The binder covers a stretch of exposed strands on endoribonuclease YbeY, from a candidate division Zixibacteria bacterium, together with parts of the adjoining helices and a loop rich in glutamate and proline.

Target sequence: MKVEVFNNTGQKYLPKKILAKTVNYILVSEDGDFDVNVVLTDSGKIRALNRKFRGKDSSTDVLSFAPEESDEPPPFKPIGEIYISVPDAVRQAKEAGHSLRRELLFLAAHGTLHLCGYTHETDTKYRKMMDRTEMYLERSGR

Starting minibinder, 78 residues: SNLIITAQTFDSKPSQVTLDIEVKAKEVTDEVIEEAKEALRKLLKDYIEKIDSMEVTKIEGNIVYFRVIGLLKLRLVN

Computed backbone of the complex, before any changes:
């Protein structure tokens, strides 16, 4: 698996290496056989994506996009994408009383689990997914 | 014509992929090259939302080499 992190914000010194490392660790641990682009973005871009794909004209903290599926195998290695709103992460980290780095790692891990097929439409699935997210952050010393 | 197509990712950026593609044919003519382009569009339609460019980069013997740049077709999962 290849994980690349793109900083498409005006903020410097975002933790790209540890984000890529954490996402890769989760992909390996969950047997995810695809590449991932992690895109750190402003609220305008993620709002546009949220409007386009959810019909909601609002910002959100993270969106995950899986590669399309087809009856024919893809001719190239599948690629997924995780978009993280840095402004929303900053606000959420402040509200939660932890670092921006910790929040970004949480959102990336959560988004990666979505790419691996985890869902949270029931309370049980939500708790399972959150417990697994926290496990990965603890194992990574986060 | 019987075409054998091999593709792999050369590079990717947010929502964009660059593919290097080898198309092996029985013989290479202008008609076969156009047939190959159409075959590539059909092969990629489920994975590429829009092809931004499709260029022949080299022809060696019975192999036509293409470079394709396109937008990934992605689905929201959260």
């Amino acid at each position: 698996m290849k994980v690349e992190v793109f900083n498409n914000t005006g903020q410097k010194y975002l933790p790209k290496k540890i984000l890529a490392k954490t996402v890769n660790y989760i992909l390996v641990s969950e047997d995810g056989d695809f590449d991932v682009n992690v895109v750190l973005t402003d609220s305008g871009k993620i709002r546009a994506l949220n409007r386009k794909f959810r019909g909601k004209d609002s910002s959100t903290d993270v969106l995950s996009f899986a590669p399309e599926e087809s009856d024919e195998p893809p001719p190239f290695k599948p690629i997924g994408e995780i978009y993280i709103s840095v402004p929303d992460a900053v606000r959420q980290a402040k509200e939660a009383g932890h670092s921006l780095r910790r929040e970004l790692l949480f959102l990336a891990a959560h988004g990666t689990l979505h790419l691996c097929g985890y869902t949270h439409e029931t309370d049980t699935k939500y708790r399972k997914m959150m417990d697994r997210t926290e496990m990965y952050l603890e194992r990574s010393g986060r | 014509s019987n075409l054998i197509i091999t593709a792999q990712t050369f590079d990717s950026k947010p929502s964009q992929v660059t593919l290097d593609i080898e198309v092996k044919a029985k013989e290479v003519t202008d008609e076969v090259i156009e047939e190959a382009k159409e075959a590539l569009r059909k092969l990629l339609k489920d994975y590429i939302e829009k092809i931004d460019s499709m260029e022949v980069t080299k022809i060696e013997g019975n192999i036509v080499y293409f470079r394709v740049i396109g937008l990934l077709k992605l689905r929201l999962v959260n």

The binder's last strand and tail, K73 to N78, form backbone hydrogen bonds with target S64, A66 and E68. Binder Y47 rests against the target loop around P74, P75 and F76, while binder K13 to S15 lie across the target's strands. All structures here are predicted, and every binding outcome is computed from them rather than measured.

## Candidate 1: T57->I

In terms of binding the target, T57->I is predicted to leave the binder on par with the running best, here the starting design. The position lies on the binder's third strand, where neither side chain keeps any contact with the target. The mutation is not kept.

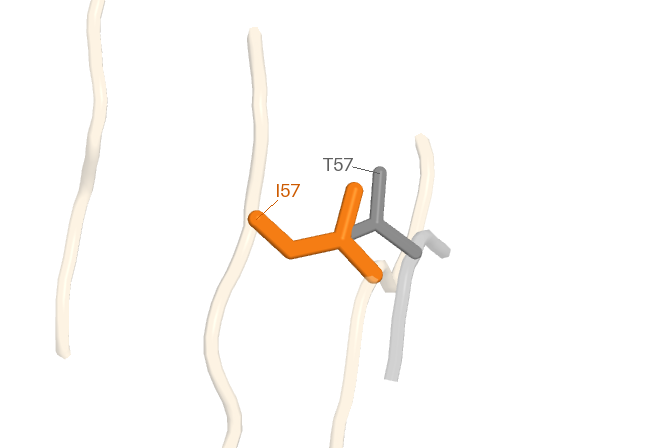
T57->I, with the old side chain gray and the new one orange; target residues, otherwise blue, are too distant to appear. Only one of the repeated predictions is pictured each time, with dashes for its possible hydrogen bonds; a bond that most other predictions lack is treated as absent in the text.

## Candidate 2: K13->E

The sequence containing K13->E is predicted to bind more loosely. On the binder's first strand, K13 has a backbone hydrogen bond to target N37, whereas glutamate holds no lasting contact. Binder A7 and V17 also leave target P75 and I79, while binder I5 meets P75 and F76. This suggests that replacing the lysine changes how the binder sits. K13 stays.

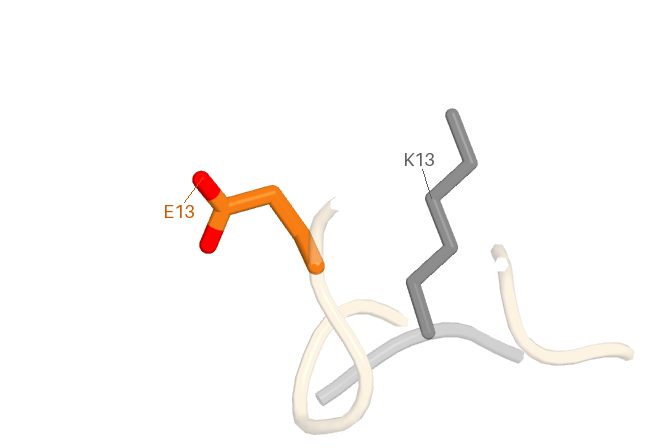
K13->E, with the old binder overlaid on the new pose and no target residue near enough to show.

## Candidate 3: K73->T

With K73->T, binding holds about steady, per the model. Threonine on the binder's fourth strand still touches target E68 but loses the backbone hydrogen bond to it, and binder R75 also slips off E68. This end of the strand pairing appears tolerant. The running best is unchanged.

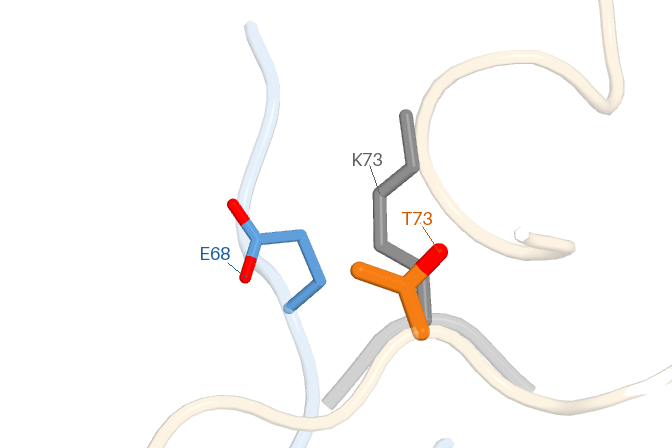
K73->T beside target E68.

## Candidate 4: K13->T/N78->A

K13->T/N78->A is expected to make the binder inferior to the running best. T13 only grazes the target, without the bond to target N37. At the binder's tip, N78 hydrogen-bonds to the backbone of target V62 and S64. Alanine has backbone bonds to target R54 and S64 but gives up V62 and L63, and binder V77 loses its bond to target H114 and its contact with L115. Either mutation could be responsible, and neither is kept.

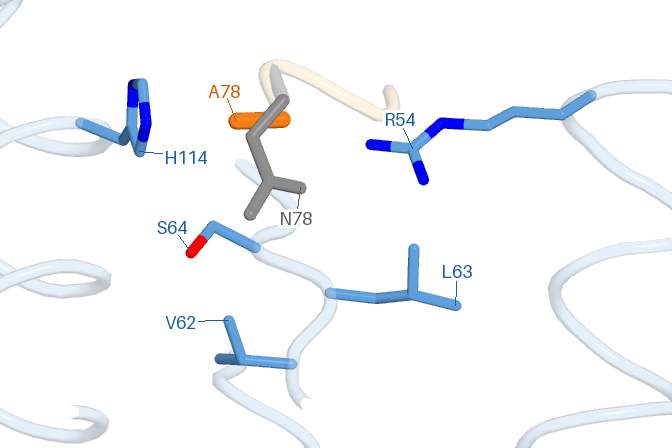
N78->A among target R54, V62, L63, S64 and H114.

## Candidate 5: I48->Y/R75->V

The sequence containing I48->Y/R75->V binds more loosely in the prediction. Binder loop position 48 touches target F76 with either side chain. On the fourth strand, valine preserves the backbone pairing with target A66 but cannot form arginine's salt bridge to target E69. Binder D46 and A7 also separate from target S70 and P75. The cost cannot be assigned to one mutation, and both are dropped.

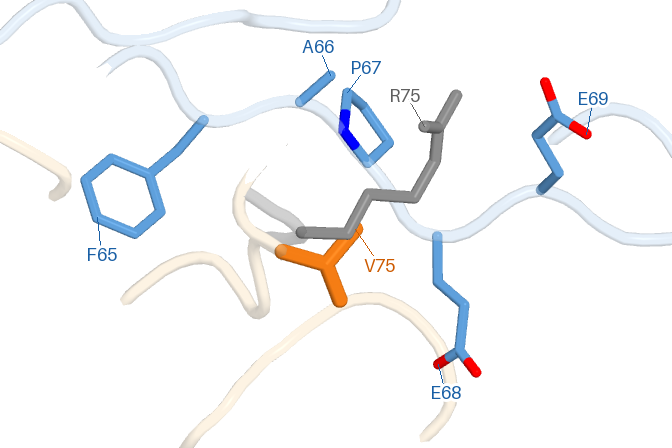
R75->V along target F65 to E69.

## Candidate 6: V77->H/N78->M

With V77->H/N78->M, modelled binding drops sharply. Binder V77 normally nestles among target S64, A66, H114 and L115, with binder N78 bonding to the target backbone next to it. The variant cannot be placed reliably, so its contacts are unknown. Histidine may fit the valine's niche poorly, and methionine lacks asparagine's hydrogen-bonding amide. The original tail stays.

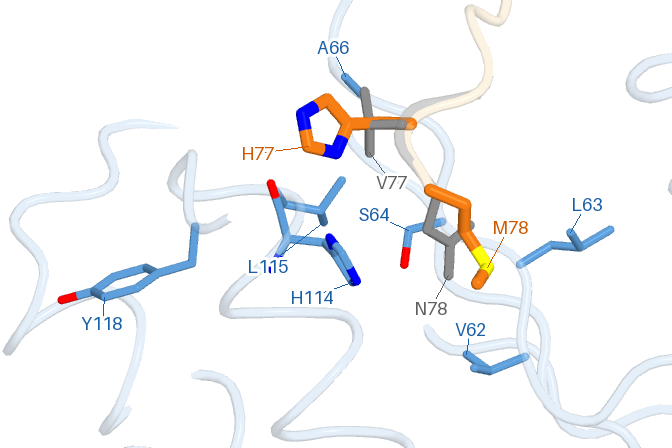
V77->H/N78->M with target V62, L63, S64, A66, H114, L115 and Y118.

## Candidate 7: A7->I/V77->S

For binding, A7->I/V77->S is predicted to be inferior to the running best. On the first strand, isoleucine only skims target P75 and F76, where alanine sits against P75. Serine in the tail retains the backbone pairing with target S64 but loses A66, H114 and L115, and binder D46 leaves target S70. Losing valine's nonpolar bulk is a plausible cause, though it is not tested alone. Neither mutation is kept.

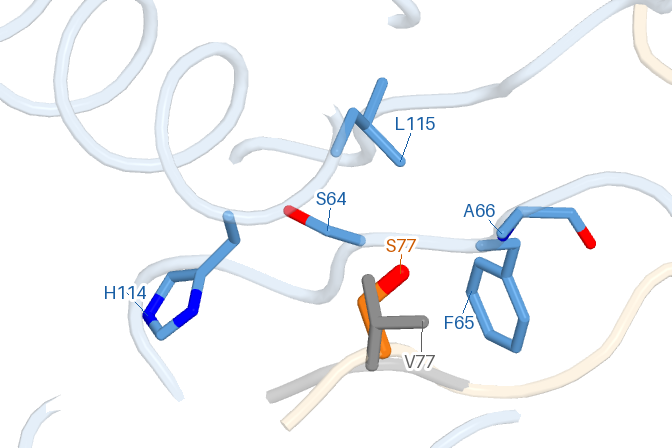
V77->S near target S64, F65, A66, H114 and L115.

## Candidate 8: L71->K

The sequence containing L71->K is predicted to bind more tightly and becomes the running best. L71, on the binder's fourth strand, has no stable contact with the target. The lysine comes near target K52, a like charge that would ordinarily repel it, so the contacts do not explain the gain.

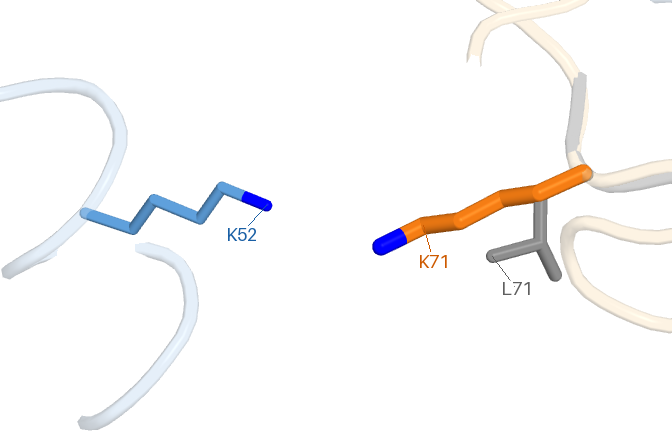
L71->K near target K52.

## Candidate 9: S15->M

With S15->M, binding rises, per the model. In this binder loop, serine's hydroxyl hydrogen-bonds to target E81 and Y83. Methionine keeps the backbone bond to E81 and lies against the rings of target F65 and Y83. Covering aromatic surface with a flexible, nonpolar chain seems to outweigh the lost polar bonds, including that of binder K13 to target N37. M15 joins K71 in the running best.

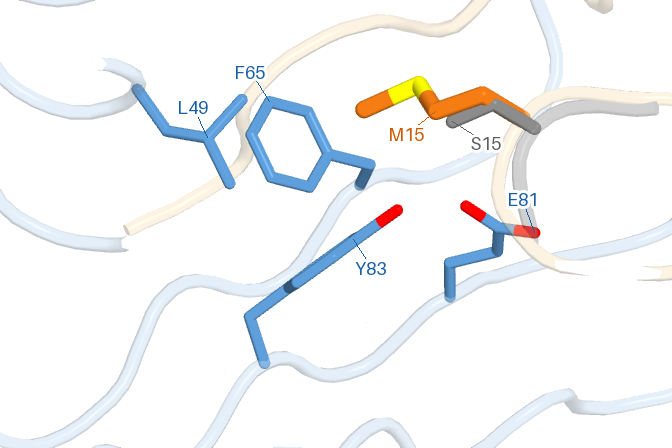
S15->M among target L49, F65, E81 and Y83.

## Candidate 10: P14->G/Y47->F

P14->G/Y47->F is predicted to make the binder far inferior to the running best. Glycine gives up proline's contact with target F6 and V39 and probably loosens its loop. Phenylalanine still lies along target S70 and P73 to F76, but lacks the hydroxyl that bonds to the backbone of target E72. Either loss may matter, and both mutations are set aside.

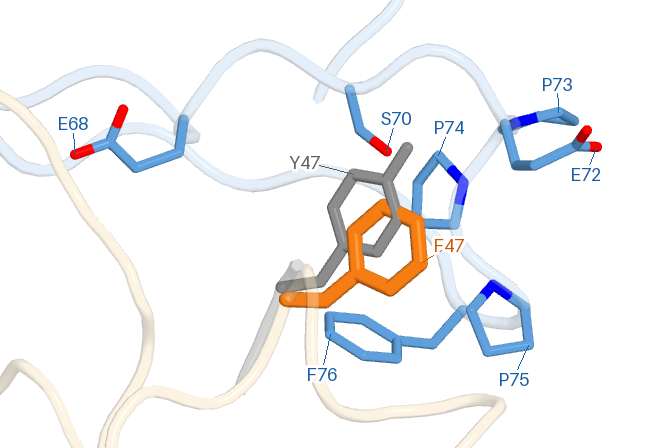
Y47->F against target E68, S70 and E72 to F76.

## Candidate 11: Y47->H

The sequence containing Y47->H is expected to bind far more loosely. No trustworthy placement emerges, so histidine's contacts cannot be read. This single mutation does isolate binder Y47, which spans target S70, P74, P75 and F76 and bonds to E72. A smaller, more polar ring probably cannot match that coverage and reach. Tyrosine stays.

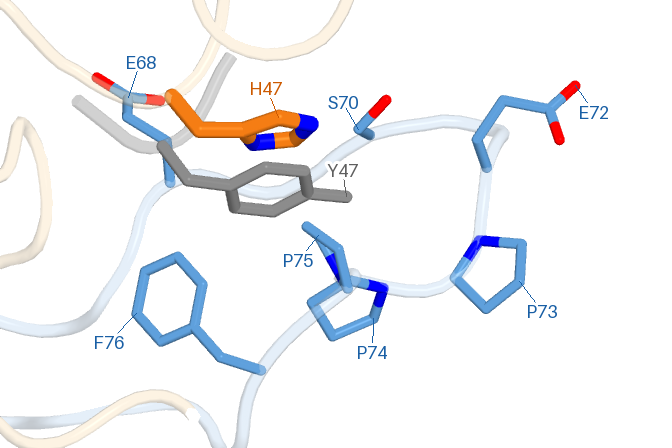
Y47->H, overlaid on the earlier design's pose, with target E68, S70 and E72 to F76.

## Candidate 12: S12->Y

With S12->Y, computed binding falls steeply. In the running best, this first-strand serine hydrogen-bonds to target N37. Tyrosine instead bonds to the backbone of target K77 and leans on I79, while binder K13 and V17 lose target F6 and I79, respectively. The large ring seems to gain its contacts at its neighbours' expense, and it is not kept.

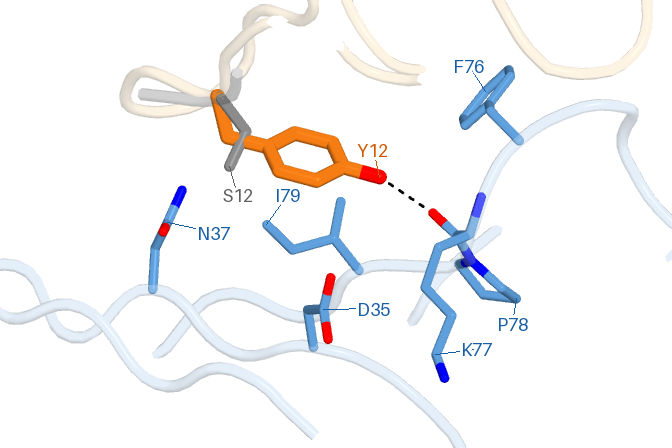
S12->Y with target D35, N37 and F76 to I79.

## Candidate 13: A7->M

In predicted binding, A7->M is on par with the running best. By now the first-strand alanine only brushes target P75 and F76, and methionine reaches both. However, binder L43 loses target P75 and binder D46 loses target S70, so gains and losses may cancel. A7 remains.

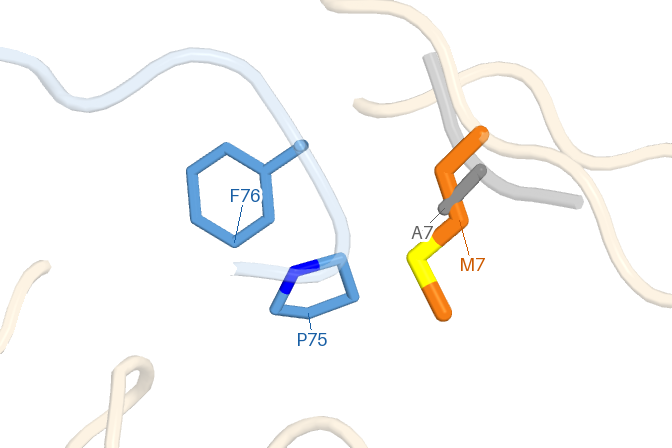
A7->M beside target P75 and F76.

## Candidate 14: Q8->K/T9->V

The sequence containing Q8->K/T9->V is modelled as binding more tightly. Both positions are on the binder's first strand, and position 8 has no persistent target contact before or after. T9 only grazes the target, whereas the similarly shaped but nonpolar valine settles against target F76 and I79. Valine is thus the likelier contributor, though no candidate separates the two. Both are carried forward.

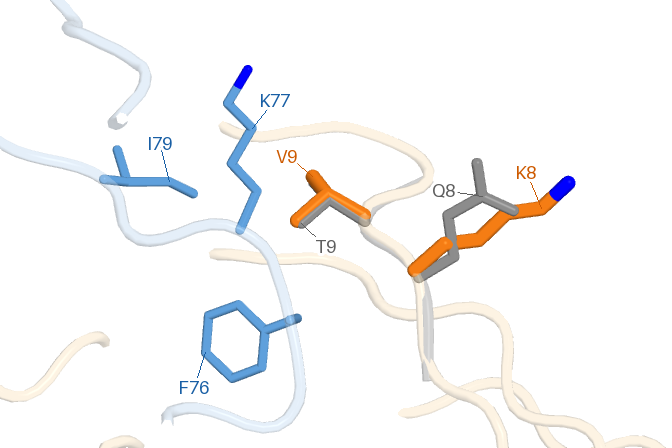
Q8->K/T9->V with target F76, K77 and I79.

## Candidate 15: R75->K

With R75->K, binding is roughly unchanged, per the model. Lysine maintains the backbone pairing with target A66 but loses the salt bridge to target E69. That bridge therefore looks dispensable, and is unlikely by itself to explain the decline with I48->Y/R75->V. Arginine is retained.

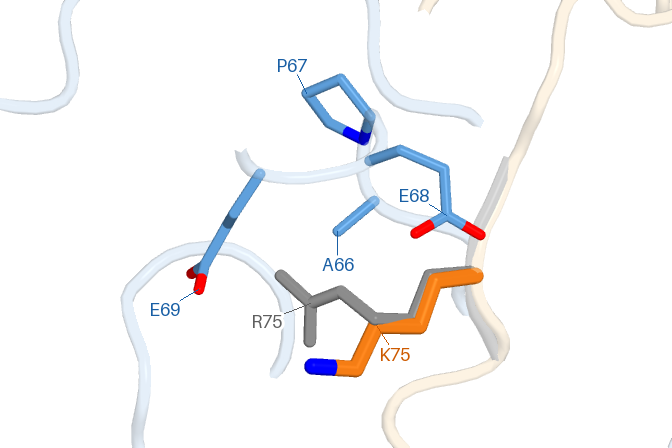
R75->K along target A66 to E69.

## Candidate 16: L72->M

L72->M is predicted to leave the binder level with the running best. On the fourth strand, leucine touches target F76 and I79, while methionine touches I79 and E81. This looks like an even trade between similar nonpolar side chains, and it is not adopted.

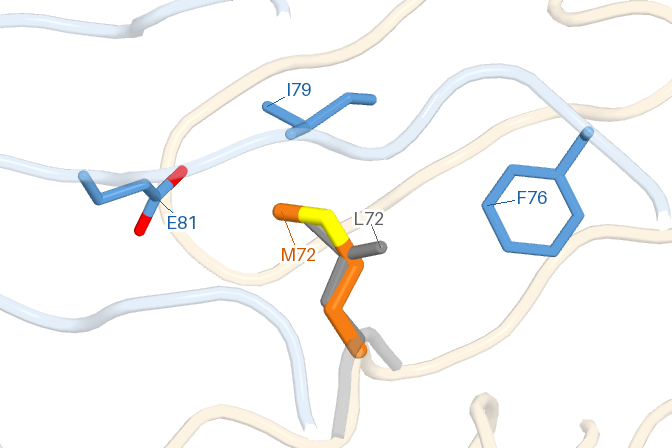
L72->M near target F76, I79 and E81.

## The resulting design

The overall best carries Q8->K/T9->V/S15->M/L71->K. It is predicted to bind far better than the starting design, and its interface is modelled with confidence.

Final sequence: SNLIITAKVFDSKPMQVTLDIEVKAKEVTDEVIEEAKEALRKLLKDYIEKIDSMEVTKIEGNIVYFRVIGKLKLRLVN

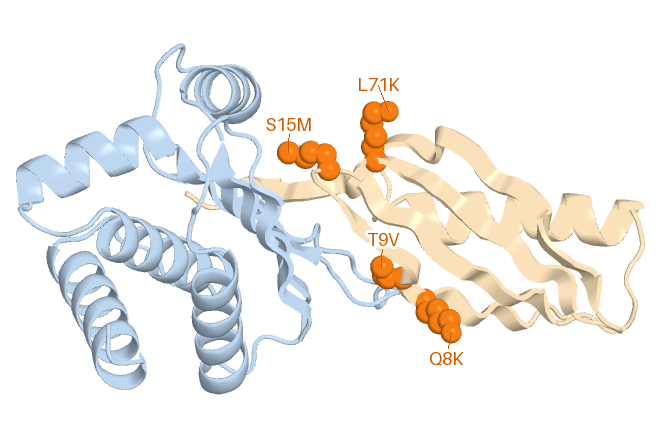
The final complex, with the target pale blue, the binder pale orange and the side chains of Q8->K/T9->V/S15->M/L71->K as orange spheres.

## What this target wants

The predictions favor a binder that pairs its backbone with target S64 and A66 and ends in a compact nonpolar V77 and a hydrogen-bonding N78. They favor tyrosine at binder position 47 against the target's proline-rich loop, a small polar residue at 12 by target N37, and methionine at 15 against target Y83. Binder V9 with K8, and P14, have support only from paired mutations, while K71 helps for no evident reason. Binder L74 and L76 cover target F65 but remain untested.

The models disfavor histidine at binder position 47, tyrosine at 12, glutamate at 13, and every pair that alters the last two residues. They are largely indifferent to the single changes tried at binder positions 7, 57, 72, 73 and 75. Added nonpolar contact looks most useful where it covers the target's aromatic surface without dislodging the packing around it.